Side-chain changes in a minibinder against ribosomal protein L7Ae

A single phenylalanine is the only aromatic residue at this site on ribosomal protein L7Ae from Eubacteriales. It belongs to a largely helical surface that combines nonpolar side chains with arginines, lysines and acidic residues.

The target sequence is: MKNQVLSLLGIARRAGRLSLGHDAVDEALKKREAKLIILARDVSARTATHAQKAAQQAEIPCLALADGMEEIGMALGKKAGVIAVNDQGFAKRLTELANEAADKREG

The binder has 64 residues and meets the target with two helices. Its starting sequence is: SELERFLEILKSIAREYIREYREVKRAGDDEEGARQLARLIRILREKIAEVEREMEEERRAANN

The predicted pose of the binder on its target:
Amino acid sequence: MKNQVLSLLGIARRAGRLSLGHDAVDEALKKREAKLIILARDVSARTATHAQKAAQQAEIPCLALADGMEEIGMALGKKAGVIAVNDQGFAKRLTELANEAADKREG
Amino acid sequence: SELERFLEILKSIAREYIREYREVKRAGDDEEGARQLARLIRILREKIAEVEREMEEERRAANN
């Protein structure tokens, strides 16, 4: 298994625990359902800044993936530049996996 | 290994949902919540089995 972060995101999608795209993510944040915000590598700077500020205001983490919207689309069945994870268990483990991948790159 | 860590992550999430499922079933006042938890547990168990098969294949390849 080559990309565990995308695999876990796929599981969270099937479990009904993701919001995909700008409008759905904003709604999840307003309802205080979002536990983690995820950004594709190739999202616009404007989208990234907006999502980072929104996550900061909600006091939840924001992660940028090494994967772009195309790889995310293949893994999830729908392209998205911004994703909300609406489950603390998935959010915790996604954060751990993403941090471990970043540590190996900088190593 | 990477697969072993991923398997433990999946099992950890599944254990949490199984515990929650038991509590919801005991309370008996949220049948829809119980159904959603059962679906999540099934999805996780299917993925756990898939990862376990992949680990067995890696183990066999490493013994060559």

All structures and effects described here come from computation, and none has been checked in the laboratory. Each trial alters the binder and is compared with the working design, the best variant up to that point.

Trial 1. I13L and L40I together have a strongly positive predicted effect. In helix 1, L13 keeps the isoleucine's contacts with target F90 and R93 and also reaches G89. In helix 2, I40 still rests against target A15 and adds F90. Both helices now meet the phenylalanine, which suggests a closer nonpolar fit from shifting the side-chain branches, although neither change can be credited alone. Both enter the working design.

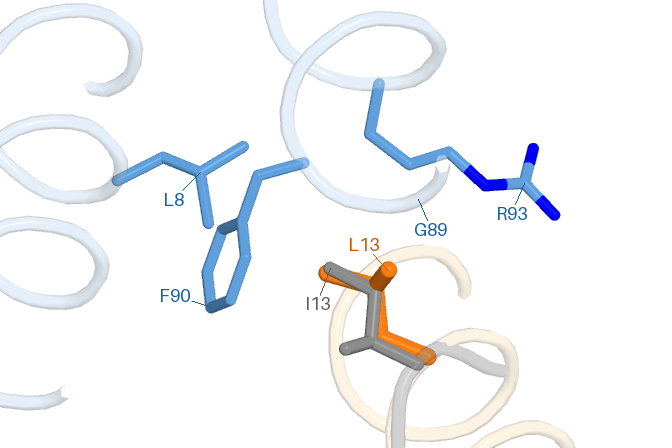
The I13L change, with the old side chain in gray, the new one in orange, and target L8, G89, F90 and R93 in blue. Here and below, any dashes link polar atoms that lie close in one sampled model; a bond that most other predictions lack is treated as absent in the text.

Trial 2. For I9T with K47L, the predicted effect is strongly negative. In the working design, I9 of helix 1 lies against target R93 and L97, and K47 of helix 2 against target I11. The variant cannot be placed reliably on the target, so its contacts are unknown. A smaller, more polar side chain at position 9 could weaken the packing, but losing the lysine may also matter. Neither change is kept.

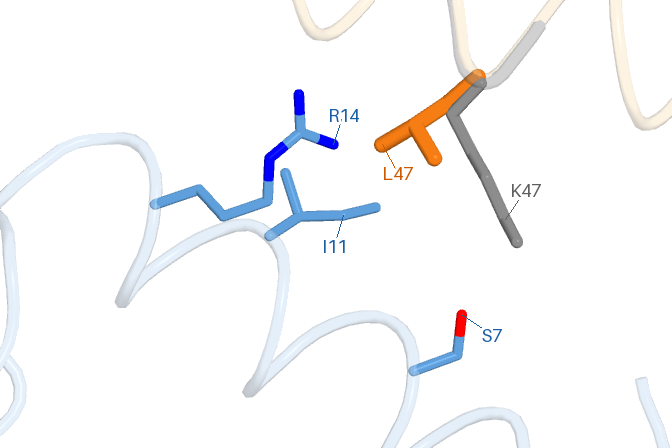
K47L near target S7, I11 and R14, with the variant superimposed on the earlier design's pose.

Trial 3. F6E alone has a strongly negative predicted effect. The phenylalanine in helix 1 sits against target Q4 and L97, whereas the glutamate forms a salt bridge with target K2. Binder E54 also pairs with that lysine, and binder K47 now lies close to its like charge. The new ion pairs apparently fail to make up for the lost aromatic packing and the possible repulsion. F6 stays.

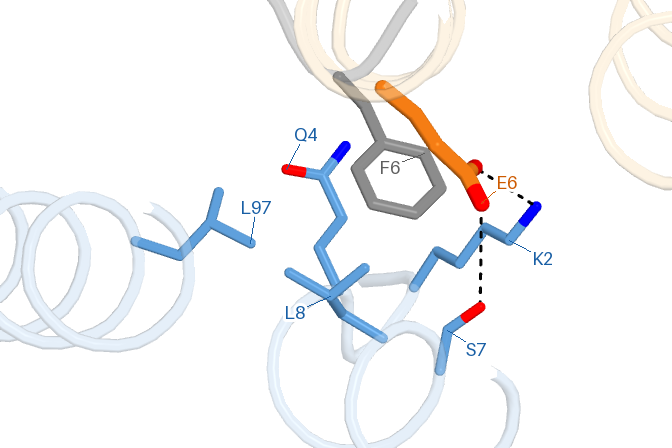
F6E among target K2, Q4, S7, L8 and L97.

Trial 4. When I9T is paired with L13I, the predicted effect is strongly negative. I9 and L13 together cover target G89, F90, R93 and L97, and the altered binder has no dependable modelled position. Both variants containing T9 behave this way, which casts suspicion on the threonine, but each carries a second change. The working design retains I9 and L13.

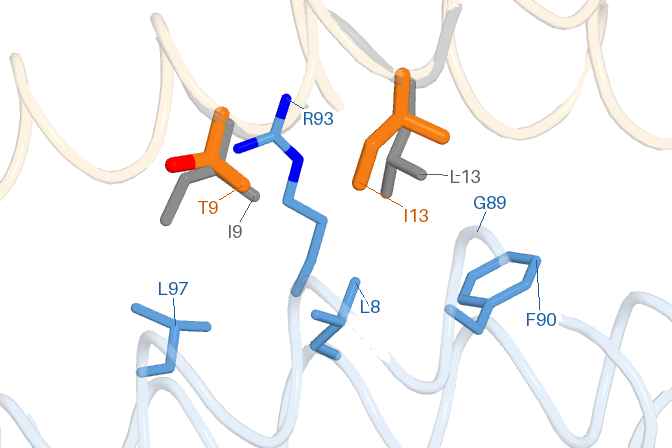
L13I and I9T overlaid on the earlier design's pose, beside target L8, G89, F90, R93 and L97.

Trial 5. R39K and I40A, neighbors in helix 2, give a negative predicted effect. K39 preserves the arginine's hydrogen bond to the backbone of target R14. A40 only grazes target A15 and R17, where the isoleucine packs against A15 and F90. Lost nonpolar bulk at position 40 is therefore the likelier cause, though the trial does not isolate it. The pair is set aside.

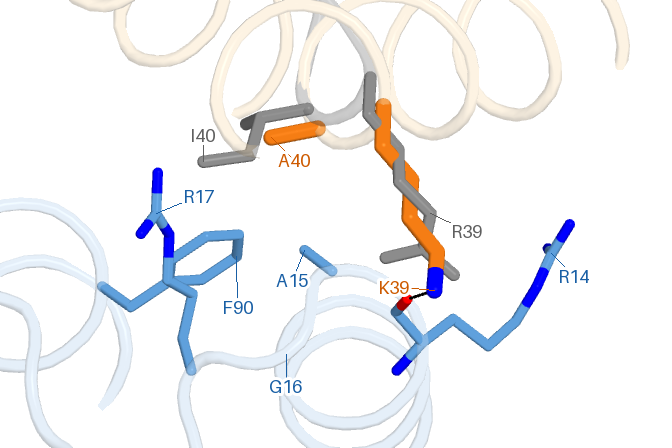
I40A and R39K with target R14, A15, G16, R17 and F90.

Trial 6. The predicted effect of E2D with E46D is about neutral. At the start of helix 1, D2 keeps the backbone hydrogen bond to target Q4 and shows a salt bridge with target K104. In helix 2, the shorter D46 loses the glutamate's salt bridge with target R14. These differences may offset each other, or both may be minor. The glutamates remain.

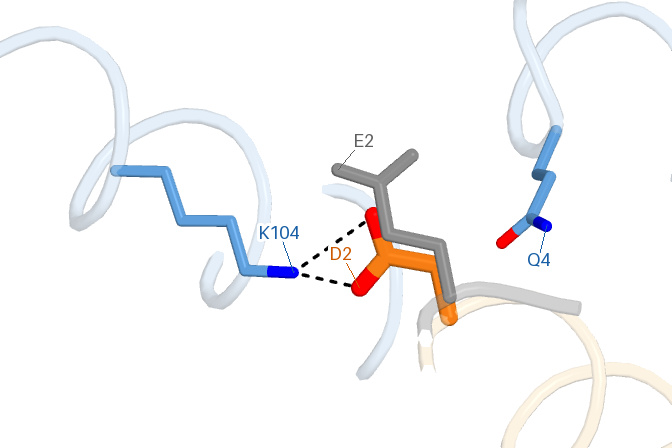
E2D beside target Q4 and K104.

Trial 7. Combining L13N and Y17H produces a strongly negative predicted effect. Beforehand, L13 contacts target G89, F90 and R93, while Y17, a turn further along helix 1, leans on F90 and hydrogen-bonds to target D87. No trustworthy arrangement emerges for the variant. Making two neighbors of F90 more polar plausibly undermines the packing there, and neither change is adopted.

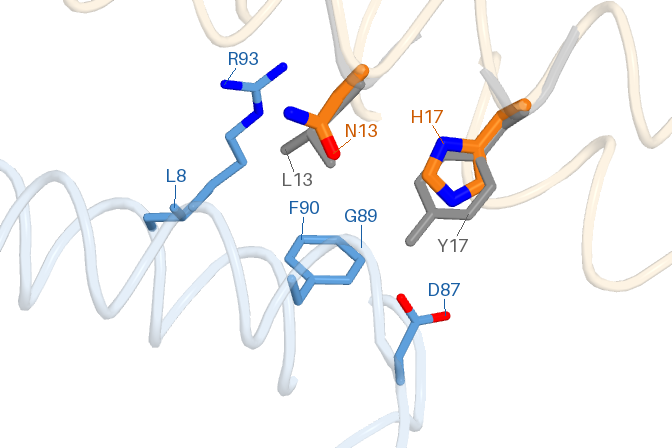
L13N and Y17H placed on the earlier design's pose, with target L8, D87, G89, F90 and R93.

Trial 8. With L13R and K47E, the predicted effect is strongly negative. R13 gains a salt bridge with target D87 and still touches G89 and R93, but it leaves F90 and brings a positive charge close to R93. E47 stays against target I11 and pairs with target R14, while binder R5 loses its salt bridge to target E96. Placing a charge in the leucine's nonpolar position is a plausible cause, though K47E may contribute. Both changes are dropped.

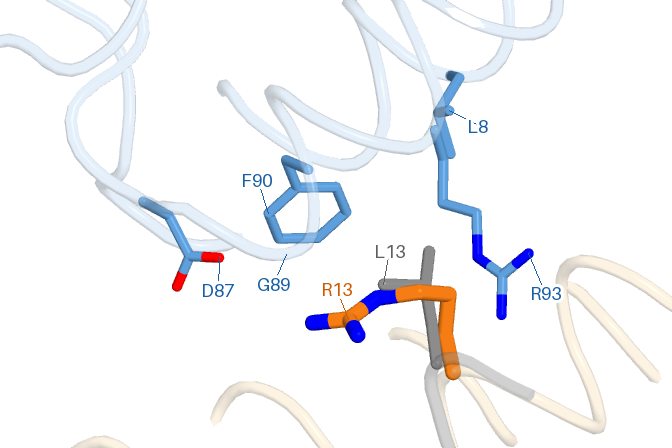
L13R among target L8, D87, G89, F90 and R93.

Trial 9. S12Q and E54R jointly have a strongly negative predicted effect. S12 in helix 1 hydrogen-bonds to target R93, and E54 in helix 2 makes only glancing contact with target M1. The variant's placement is too uncertain to assign new contacts, and the old ones do not readily explain so large an effect. The working design is unchanged.

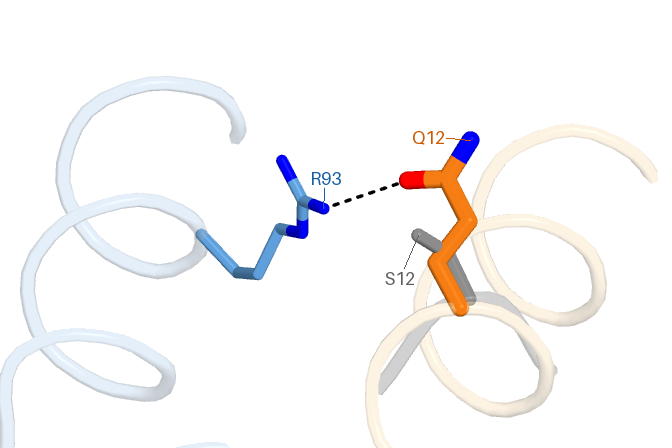
S12Q next to target R93.

Trial 10. For L3M with I43L, the predicted effect is positive. In helix 1, L3 packs against target M1, whereas M3 only brushes M1 and Q4. In helix 2, L43 keeps the contacts with target R14 and A15 but gives up the one with I11. These contacts do not account for the gain, and the share of each change is unknown. Both are carried forward.

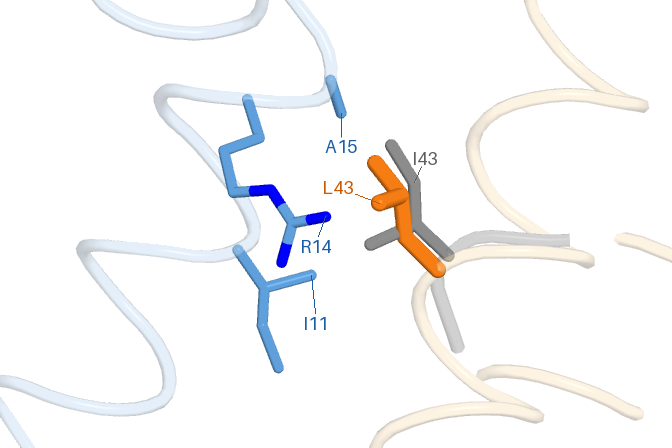
I43L with target I11, R14 and A15.

Trial 11. Y17K has a positive predicted effect. The tyrosine hydrogen-bonds to target D87 and lies against D87 and F90, and the lysine replaces these contacts with a salt bridge to D87. A complementary charge appears to suit this loop aspartate better than a neutral hydroxyl does, even at the cost of the ring's packing. K17 joins the working design.

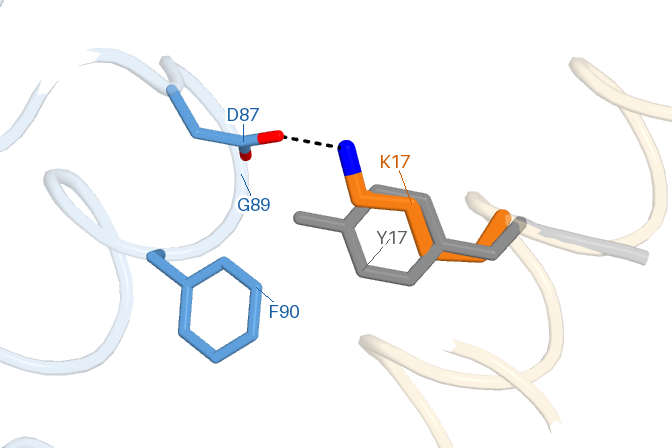
Y17K beside target D87, G89 and F90.

Trial 12. S12D is roughly neutral in its predicted effect. The serine's hydrogen bonds with target R93, including one involving the backbone, give way to a salt bridge with the same arginine. Either small polar side chain seems an adequate partner, and the added charge brings no clear advantage. S12 is retained.

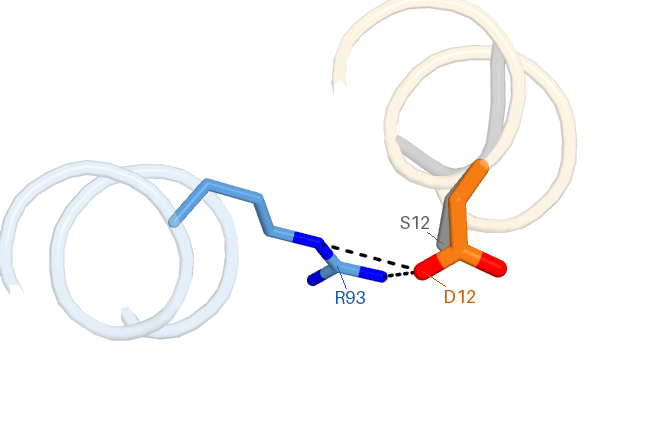
S12D next to target R93.

Trial 13. The predicted effect of E50R is negligible. The glutamate in helix 2 has no persistent contact with the target, and the arginine comes near the like charge of target R14. The side chain may have enough freedom and solvent exposure to soften any repulsion. The working design keeps E50.

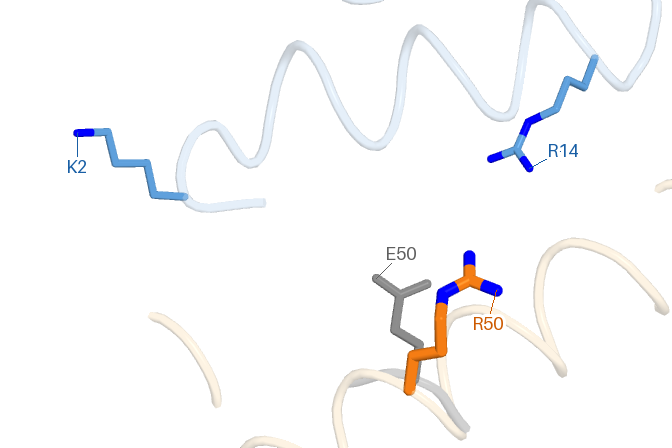
E50R with target K2 and R14.

Trial 14. L10T together with R39I has a negative predicted effect. In helix 1, L10 lightly touches target L8 and I11, while R39 in helix 2 hydrogen-bonds to the backbone of target R14. Neither replacement holds a lasting contact with the target. An isoleucine side chain cannot donate that hydrogen bond and threonine offers less nonpolar surface than leucine, so either loss could matter. Neither change is taken up.

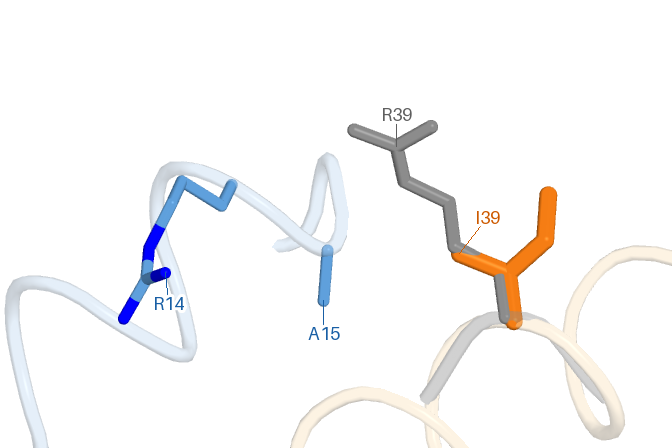
R39I beside target R14 and A15.

Trial 15. E2D on its own has essentially no predicted effect. Like the glutamate, D2 makes a backbone hydrogen bond to target Q4 and both packs and pairs with target K104. Only the contact with target M1 disappears. Either length of acidic side chain therefore seems to serve, and E2 stays.

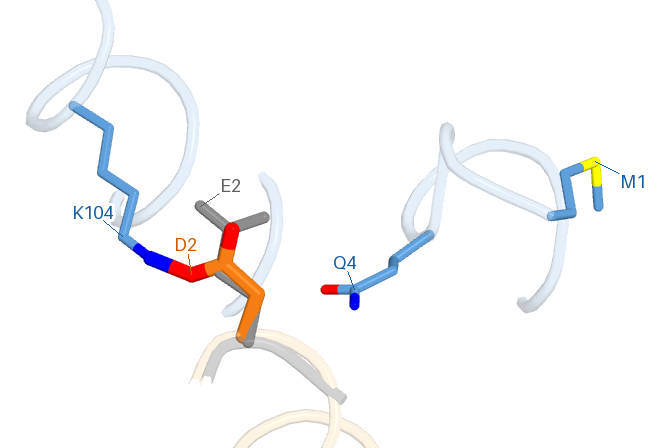
E2D with target M1, Q4 and K104.

Trial 16. With R5F and R39K, the predicted effect is about neutral. In helix 1, R5 forms salt bridges with target E96 and E100, whereas F5 rests on L97 and E100. K39 maintains the hydrogen bond to the backbone of target R14. Elsewhere, binder I9 gains contact with target E96, and binder L43 with target I11. Added packing may compensate for the lost ion pairs. Both arginines remain in the working design.

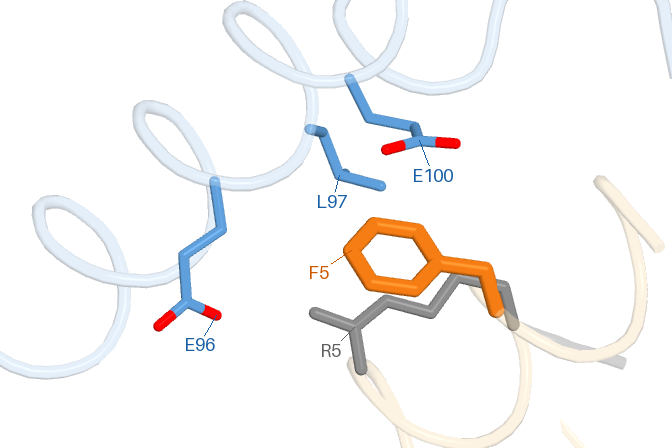
R5F near target E96, L97 and E100.

Trial 17. The predicted effect of K17L is negative. The salt bridge to target D87 is lost, and the leucine finds no stable contact in its place. Binder Q36 also loses its hydrogen bond to target R17. Together with trial 11, this suggests that a partner for D87 matters more here than nonpolar bulk. K17 is kept.

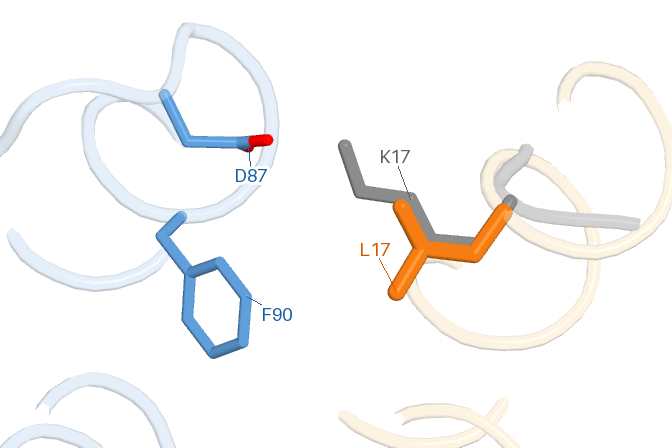
K17L beside target D87 and F90.

The best design overall is the variant from trial 11, which carries L3M, I13L, Y17K, L40I and I43L. Their combined predicted effect relative to the start is strongly positive, and the interface is modelled with confidence.

Its sequence is: SEMERFLEILKSLAREKIREYREVKRAGDDEEGARQLARIIRLLREKIAEVEREMEEERRAANN

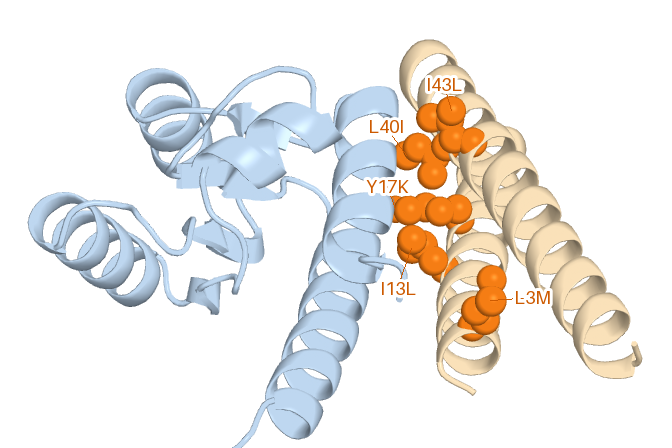
The whole final complex, with the target in pale blue, the binder in pale orange, and side chains that differ from the start as orange spheres.

The predictions favor a binder that brings nonpolar side chains from both helices onto the target. On helix 1, F6 and I9 cover target L97, and L13 fits against target G89, F90 and R93. On helix 2, I40 spans target A15 and F90, and L43 lies on target R14 and A15. This points to an aromatic ring at position 6 and large aliphatic groups at 9, 13, 40 and 43, although the evidence for those four comes from paired changes.

Around this core, the predictions favor polar groups matched to their target partners, most clearly a lysine at position 17 opposite target D87. Serine or aspartate at 12 suits target R93, either acid at 2 suits target K104, and arginine or lysine at 39 reaches the backbone of target R14. Binder R5, E16, E46 and E54 add salt bridges, though variants lacking those at 5 or 46 fare about the same.

The predictions argue against glutamate at position 6 and leucine at 17. Less directly, they disfavor polar or charged residues at 9 and 13, a very small residue at 40, and loss of the hydrogen-bond donor at 39. Variants that gain a salt bridge by giving up core packing at 6 or 13 fare far worse, so charge is expected to serve best at the edge of the nonpolar patch.